# An antibody Fv against the loops and helix of a DUF427 protein

The surface this antibody covers is mostly loop, with exposed aromatic rings and prolines, bordered by a strand and a helix carrying positive charges. It belongs to a DUF427 domain-containing protein from Nonomuraea terrae.

Target sequence, possibly one domain of the protein: MKAVAGETVVAEAANEAVVMMEGNVYFPPDSVVAGVLRDSATPYTCPWKGRAQYHDVLVGETVLNDGAWSYPDVNKSAAARVGRDFSGYVAFDGRQVRIEV

Starting Fv: VH: DVQLQESGPSLVKPSQTLSLTCSVTGDSKRIDSVSWIRKFPGNRLEYMGYVFIKGFTFYNPSLKSRISITRDTSKNQYYLDLNSVTTEDTATYYCANGFLEYWGQGTLVTVSA VL: DIVLTQSPATLSVTPGNSVSLSCRASQSIYDDLHWYQQKSHESPRLLIKAASTRVSGIPSRFSGSGSGTDFTLSINSVETEDFGMYFCQQWDYGLATFGGGTKLEIK

Here is the predicted structure of the unmutated complex.
Amino acid sequence: MKAVAGETVVAEAANEAVVMMEGNVYFPPDSVVAGVLRDSATPYTCPWKGRAQYHDVLVGETVLNDGAWSYPDVNKSAAARVGRDFSGYVAFDGRQVRIEV
Amino acid sequence: DVQLQESGPSLVKPSQTLSLTCSVTGDSKRIDSVSWIRKFPGNRLEYMGYVFIKGFTFYNPSLKSRISITRDTSKNQYYLDLNSVTTEDTATYYCANGFLEYWGQGTLVTVSA
Amino acid sequence: DIVLTQSPATLSVTPGNSVSLSCRASQSIYDDLHWYQQKSHESPRLLIKAASTRVSGIPSRFSGSGSGTDFTLSINSVETEDFGMYFCQQWDYGLATFGGGTKLEIK
């Protein structure tokens, strides 16, 4: 699977390496292109996954505001439910970043 | 200090759309999402769905074909639309934050011919 | 789907006595269990989150325990203001699911 911002691949992982939740693809942190994410101050806490960290996606001079998010410390109940700890995995806003198989 | 307040009609005819507004006042920065919940006669609670301030939504699958939850962040207002209502939609409707920690006072909506 | 079953449906108690309310999940939900109080003509009030964490401002006579499938809300020395409905709730992903409630009433 690839996450593509315009024509730039910003993350790529094998299908079995990603986690699928609520219509979003969560990429392992080491599958995200270095330097493409910048932390955003946008607040969000998911009731079941825990506190989210929004990221801007940086592609050349283009900034996709809040184009991605991750959960730095996934709640224990969430990790147990999904069957793996997806802390630090990165999902992309499908309105700004395209997912390609 | 955060306050949520529901507003809208108390009486809706069958087959119409039920439309409610949740107004958020006070320390609105503490509200990043709004949920809608209803309580039927007989004390059964049903979660309807939420909208996050960035526009993402989740809907209860039992309502998915009939429900829309939207927001206007410039007004700190959140909206519930429930299409094609029947008398079984008669309930007290609440808005709450995404953790269901801060609740509005609720508004009774009766669906009657 | 995860079902929360609360028991008893009604619990009669004399003020000053202690009670325990039960919530059972149809499968393990770890500590993802939350307790609410709803008095007549009021909105629900969150008491306990994550099985055992009392919310700020909730009296210390309320406590939660349990994990996995069996959860308990305990009220030590019930006061007259405590009568009303009690609900448990958990998150099935983005879906909040509620138990059927326990009515706490004066004996």

All structures here are computed, and every effect on binding is inferred from those models rather than measured. H: and L: mark the binder's heavy and light chains, unprefixed residues are the target's, and numbering is sequential along each chain. Each step modifies the incumbent, the best design so far.

## The light-chain loops and the heavy-chain rim

With H:Y50H/L:I29L/L:Y93G in place, the binder is predicted to fall far below the incumbent, with no reliable pose. H:Tyr50 and L:Ile29 only graze the target, whereas L:Tyr93 in CDR-L3 rests on Trp48 and Arg81 and makes a backbone hydrogen bond to Trp48. Glycine removes that packing and loosens the loop, a plausible but unisolated cause.

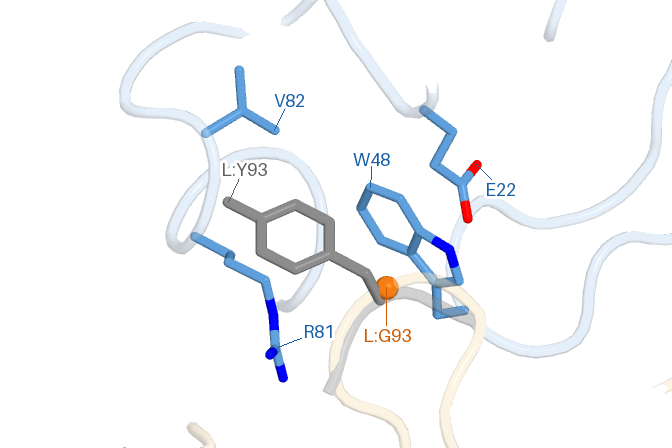
L:Y93G, laid onto the earlier pose near Trp48 and Arg81, with the old side chain gray, the new one orange and target residues blue. In every panel, a dashed line is a polar contact in that particular model; a bond that most other predictions lack is treated as absent in the text.

H:F56H produces about the same predicted binding as the incumbent, which stays. In CDR-H2, phenylalanine lies against Arg95, while histidine only brushes Asp93 and Arg95. That packing seems to contribute little in this design.

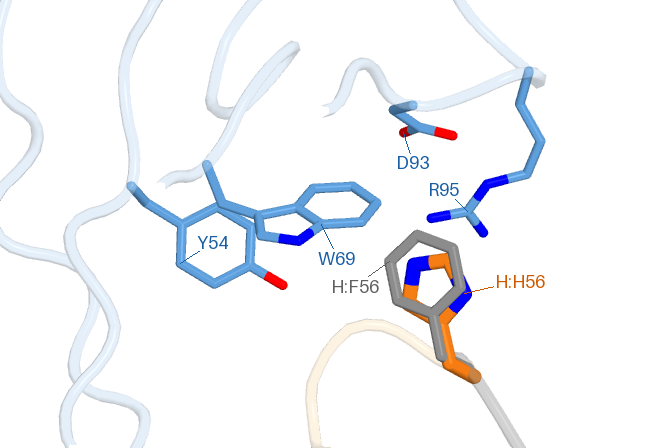
H:F56H beside Tyr54, Trp69, Asp93 and Arg95.

When L:Y30D/L:W91Q/L:Y93L is applied, contact with the target should weaken sharply, and no dependable pose emerges. Three aromatic rings go at once: L:Tyr30 from helix residues Ser77 and Ala80, L:Trp91 from Pro47 and Trp48, and L:Tyr93 from Trp48 and Arg81. The smaller replacements probably cannot cover as much surface.

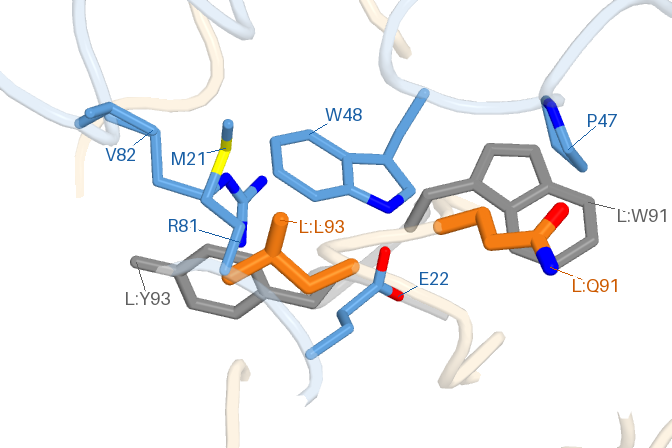
L:Y93L and L:W91Q, laid onto the earlier pose near Pro47, Trp48 and Arg81.

## Around Pro47 and Trp48

Predicted affinity after H:F99V is greatly improved, and this variant becomes the incumbent. The CDR-H3 residue packs against Thr45 and Pro47 both before and after, so the contacts alone do not explain the gain. Compact, branched valine may fit this loop more comfortably than a ring.

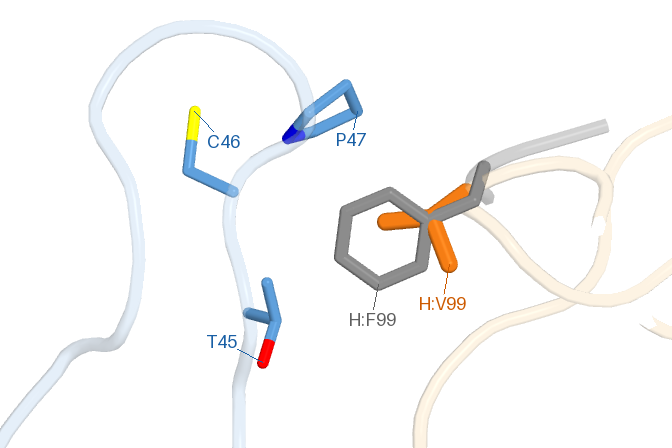
H:F99V beside Thr45, Cys46 and Pro47.

L:G94V is predicted to preserve affinity and is not carried forward. Glycine at this CDR-L3 position skims Glu22 and Trp48, and valine adds only glancing contact with Cys46 and Pro47. There is evidently room for a side chain, but a small hydrophobic one earns nothing.

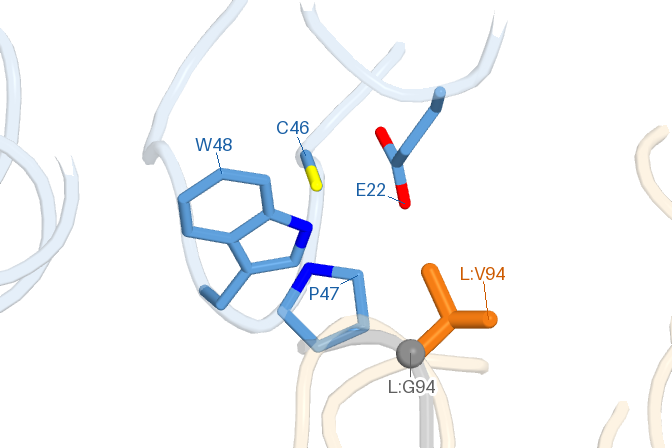
L:G94V beside Glu22, Cys46, Pro47 and Trp48.

## Polar contacts across both chains

With H:D32F/L:I29L/L:D92L in place, the binder is expected to perform much worse than the incumbent, and its placement becomes uncertain. H:Asp32 in CDR-H1 sits against Pro43 and Tyr44 and hydrogen-bonds to the Thr45 backbone, which a phenylalanine side chain cannot do. L:Ile29 and L:Asp92 make only faint contacts in the incumbent, so the lost bond is the leading suspect.

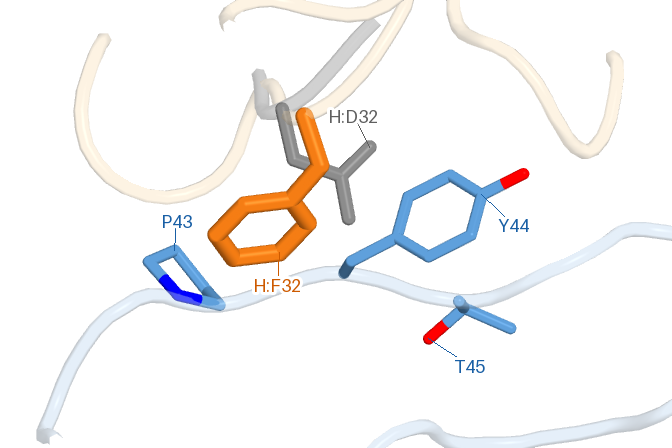
H:D32F, laid onto the earlier pose near Pro43, Tyr44 and Thr45.

H:K29Y/H:G98D/L:D32S produces far looser predicted binding, without a settled pose. The original residues touch lightly: H:Lys29 at Pro43, H:Gly98 at Pro47, and L:Asp32 at Ser77 and Arg81. Such slight contacts leave the result unexplained, though moving a negative charge from beside an arginine to beside a proline could be costly.

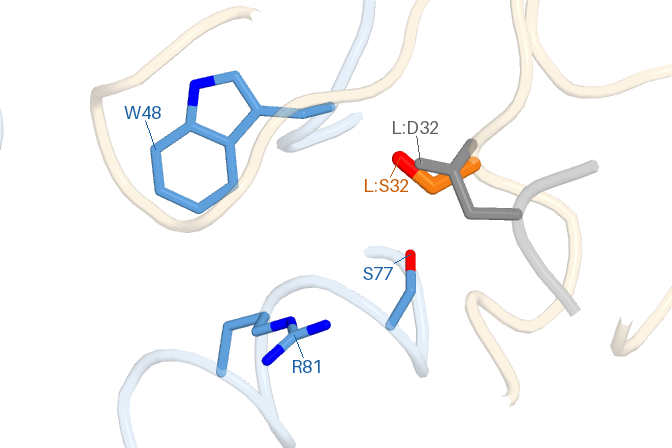
L:D32S beside Trp48, Ser77 and Arg81.

When L:D92Y/L:Y93Q/L:G94R is applied, predicted binding weakens greatly and no trustworthy pose remains. This rewrites three consecutive CDR-L3 residues, removing an acid near Arg81 and the ring against Trp48 and Arg81 while placing arginine near Glu22. Their effects cannot be separated.

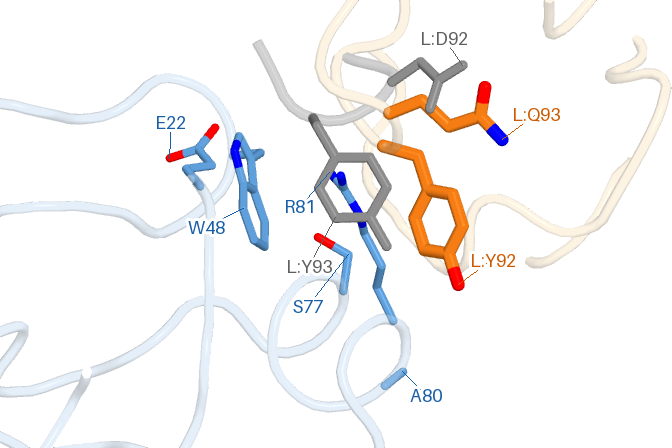
L:D92Y and L:Y93Q near Glu22, Trp48 and Arg81.

Predicted affinity after H:K54Y/H:F56E/H:V99Y is much reduced. H:Lys54 in CDR-H2 forms a salt bridge with Asp66 and a backbone hydrogen bond to Arg95. Tyrosine loses both, although it packs against Thr42 and hydrogen-bonds to it. H:Glu56 finds no lasting partner, and H:Tyr99 keeps Thr45 but loses Pro47, consistent with a preference for something smaller there.

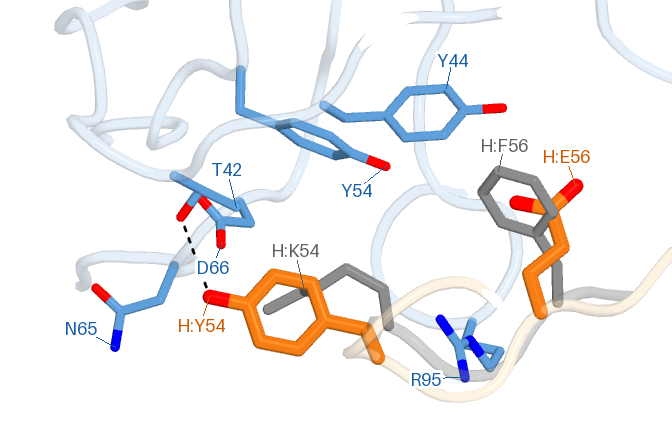
H:K54Y and H:F56E near Thr42, Tyr54, Asp66 and Arg95.

H:D32I/H:F56V/L:W91L is predicted to reduce affinity drastically, leaving the docking unresolved. Isoleucine cannot supply the side-chain hydrogen bond from H:Asp32 to Thr45, and leucine offers Pro47 less surface than L:Trp91 does. H:Phe56 only grazes Tyr54 in this incumbent, so its replacement probably matters least.

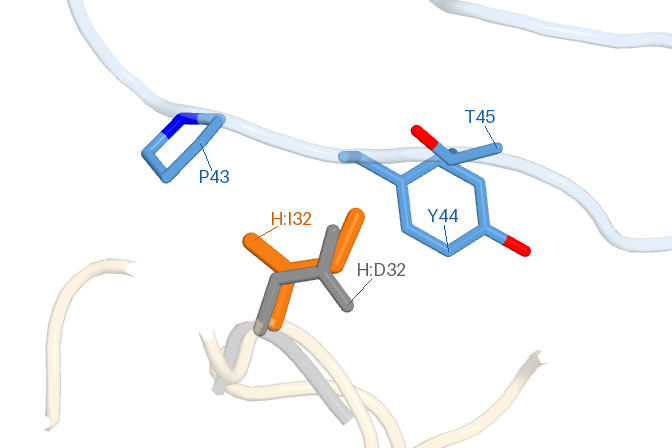
H:D32I, laid onto the earlier pose near Pro43, Tyr44 and Thr45.

## Glu22, Arg81 and the helix

With H:F52A/L:Y93R/L:G94R in place, the binder is predicted to outperform the incumbent, and it takes over. L:Arg94 packs against Glu22 and forms a salt bridge that glycine could not. L:Arg93 keeps the packing on Trp48 and Arg81, despite bringing two positive charges close together.

In CDR-H2, H:Ala52 still meets Tyr44 but gives up Tyr54, which H:Lys54 now contacts. The salt bridge is an attractive explanation, but it is not isolated, and the same arginine appeared earlier in a much poorer combination.

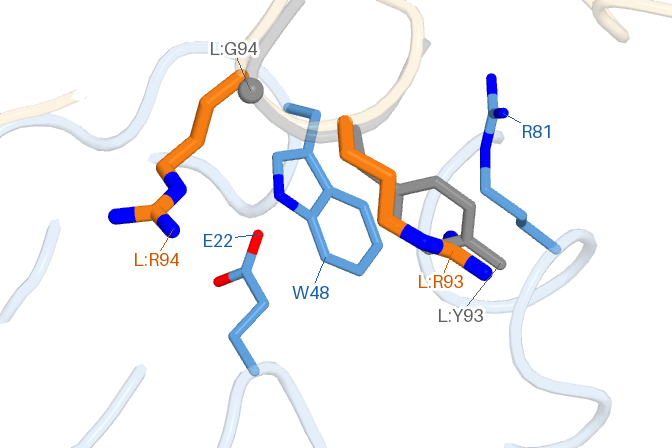
L:Y93R and L:G94R beside Glu22, Trp48 and Arg81.

H:F56W/L:D31I/L:R93T produces looser predicted binding than the new incumbent. H:Phe56 now packs against Tyr44, whereas tryptophan only skims Tyr54, Trp69 and Arg95. L:Ile31 loses the aspartate's light touch on Lys76. L:Thr93 keeps Trp48 and Arg81 without the charge repulsion, but any benefit is outweighed. Along the helix, L:Tyr30 trades Arg81 for Lys76, and L:Asp32 gains a backbone hydrogen bond to Ser77.

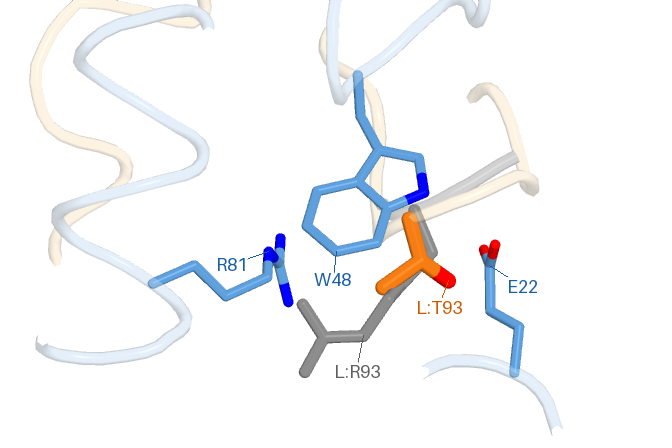
L:R93T beside Glu22, Trp48 and Arg81.

When L:Y30M/L:D32N/L:R93V is applied, binding is expected to weaken severely, with no convincing pose. In the incumbent, L:Tyr30 covers Ser77, Ala80 and Arg81, and its CDR-L1 neighbor L:Asp32 forms a salt bridge with Arg81. Neutral asparagine cannot keep that pairing, and valine has less reach than L:Arg93. All three substitutions alter the surroundings of Arg81, which may be the shared problem.

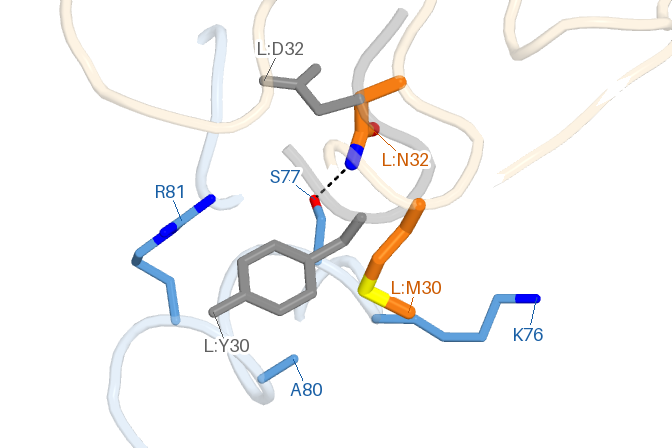
L:Y30M and L:D32N beside Lys76, Ser77, Ala80 and Arg81.

## Tyr44 and the edges of the site

Predicted affinity after H:D32N/H:F56R/L:R93T is sharply reduced. H:Asn32 keeps its packing but hydrogen-bonds to the backbone of Pro43 instead of Thr45, and H:Arg56 leaves Tyr44 to brush Asn24 and Trp69. H:Tyr50 and H:Ala52 also lose their Tyr44 contacts, and H:Lys54 loses Thr42. Since L:Thr93 retains its packing, the damage appears to lie on the heavy-chain side.

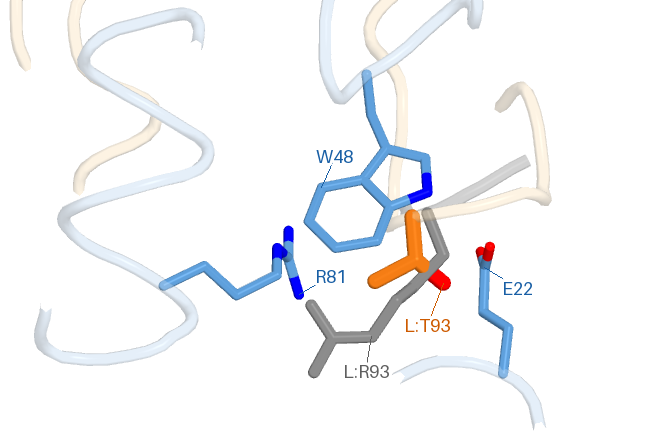
L:R93T with Glu22, Trp48 and Arg81.

H:F56Y/L:D32L/L:W91A is predicted to cut affinity heavily, and the model cannot place the binder reliably. Tyrosine adds just a hydroxyl to the ring against Tyr44. The other substitutions are harsher: leucine cannot form the Arg81 salt bridge, and alanine removes the indole from Pro47.

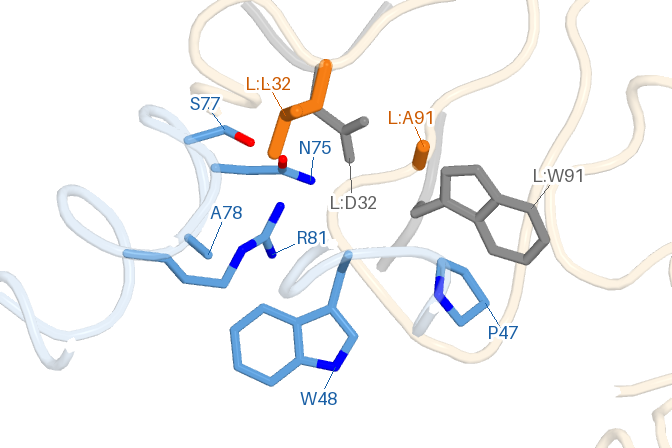
L:W91A and L:D32L, laid onto the earlier pose near Pro47, Trp48 and Arg81.

With H:F56L in place, the binder is predicted to underperform the incumbent. Leucine only grazes Tyr44, where phenylalanine packs, and across the interface L:Arg93 loses its packing against Arg81. This single substitution suggests that the flat ring now suits Tyr44 better than a branched chain does.

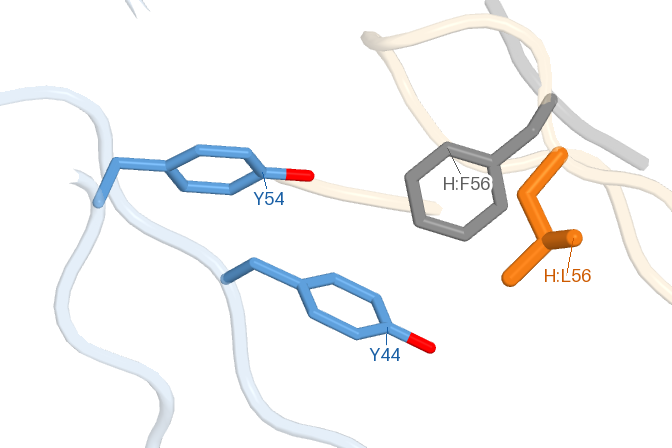
H:F56L beside Tyr44 and Tyr54.

H:A52V/H:F56N/H:G98L produces looser predicted binding. H:Val52 keeps Tyr44, H:Leu98 adds packing on Tyr44 and Pro47, H:Val99 gains contact with Pro47, and H:Asp32 picks up a hydrogen bond to the Tyr44 backbone. However, H:Asn56 abandons Tyr44 for a slight touch on Arg95, H:Tyr50 loses its hydrogen bond, and H:Lys54 loses Thr42. The added bulk may displace contacts that fit better.

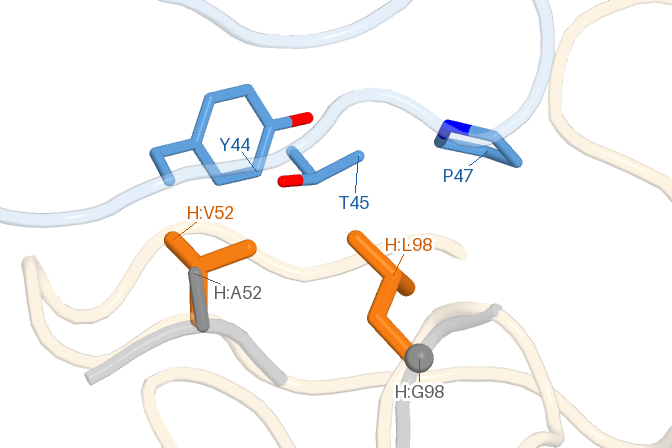
H:G98L and H:A52V beside Tyr44, Thr45 and Pro47.

When H:S28T/H:Y50N/L:Y30S is applied, predicted binding strengthens, and this variant becomes the incumbent. Neither serine nor threonine at H:28 holds a steady target contact. H:Asn50 gives up the tyrosine's packing and hydrogen bond with Tyr44, and L:Ser30 keeps Ser77 but releases Ala80 and Arg81. Only H:Val99 gains, against Pro47. The contacts explain little here, though shedding two bulky rings may let the center seat better.

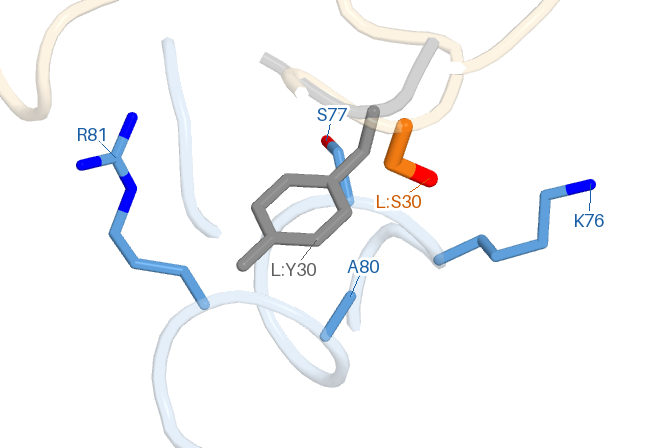
L:Y30S beside Lys76, Ser77, Ala80 and Arg81.

## What the target wants

The best design overall carries H:S28T/H:Y50N/H:F52A/H:F99V and L:Y30S/L:Y93R/L:G94R. It is predicted to bind far better than the starting Fv, with a confidently modelled interface.

Final Fv: VH: DVQLQESGPSLVKPSQTLSLTCSVTGDTKRIDSVSWIRKFPGNRLEYMGNVAIKGFTFYNPSLKSRISITRDTSKNQYYLDLNSVTTEDTATYYCANGVLEYWGQGTLVTVSA VL: DIVLTQSPATLSVTPGNSVSLSCRASQSISDDLHWYQQKSHESPRLLIKAASTRVSGIPSRFSGSGSGTDFTLSINSVETEDFGMYFCQQWDRRLATFGGGTKLEIK

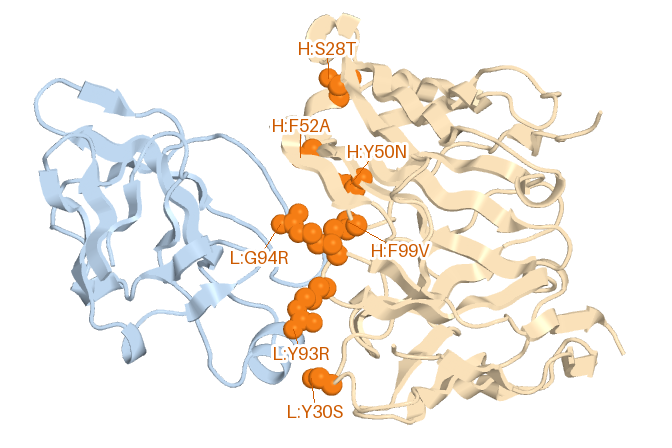
The whole final complex, with the target pale blue, the binder pale orange and side chains that differ from the start shown as orange spheres.

The predictions favor close packing along the loop from Thr42 to Trp48. That means compact valine at H:99 against Thr45 and Pro47, phenylalanine at H:56 against Tyr44, and aspartate at H:32 bonding to the Thr45 backbone. Tryptophan at L:91 covers Pro47 while its backbone hydrogen-bonds to Arg81, and the long arginine at L:93 lies against Trp48 and Arg81.

Around that center, they favor complementary charges: lysine at H:54 for Asp66, arginine at L:94 for Glu22, and aspartate at L:92 for Arg81. L:Asp31 rests against Lys76, and small residues suffice at H:50, H:52 and L:30.

They disfavor a ring at H:99 and leucine at H:56, the two preferences isolated by single substitutions. It also looks prudent to avoid shrinking L:Trp91, replacing H:Asp32 or H:Lys54, or neutralizing L:Asp32 and L:Asp92 near Arg81, although that evidence comes entirely from combined substitutions.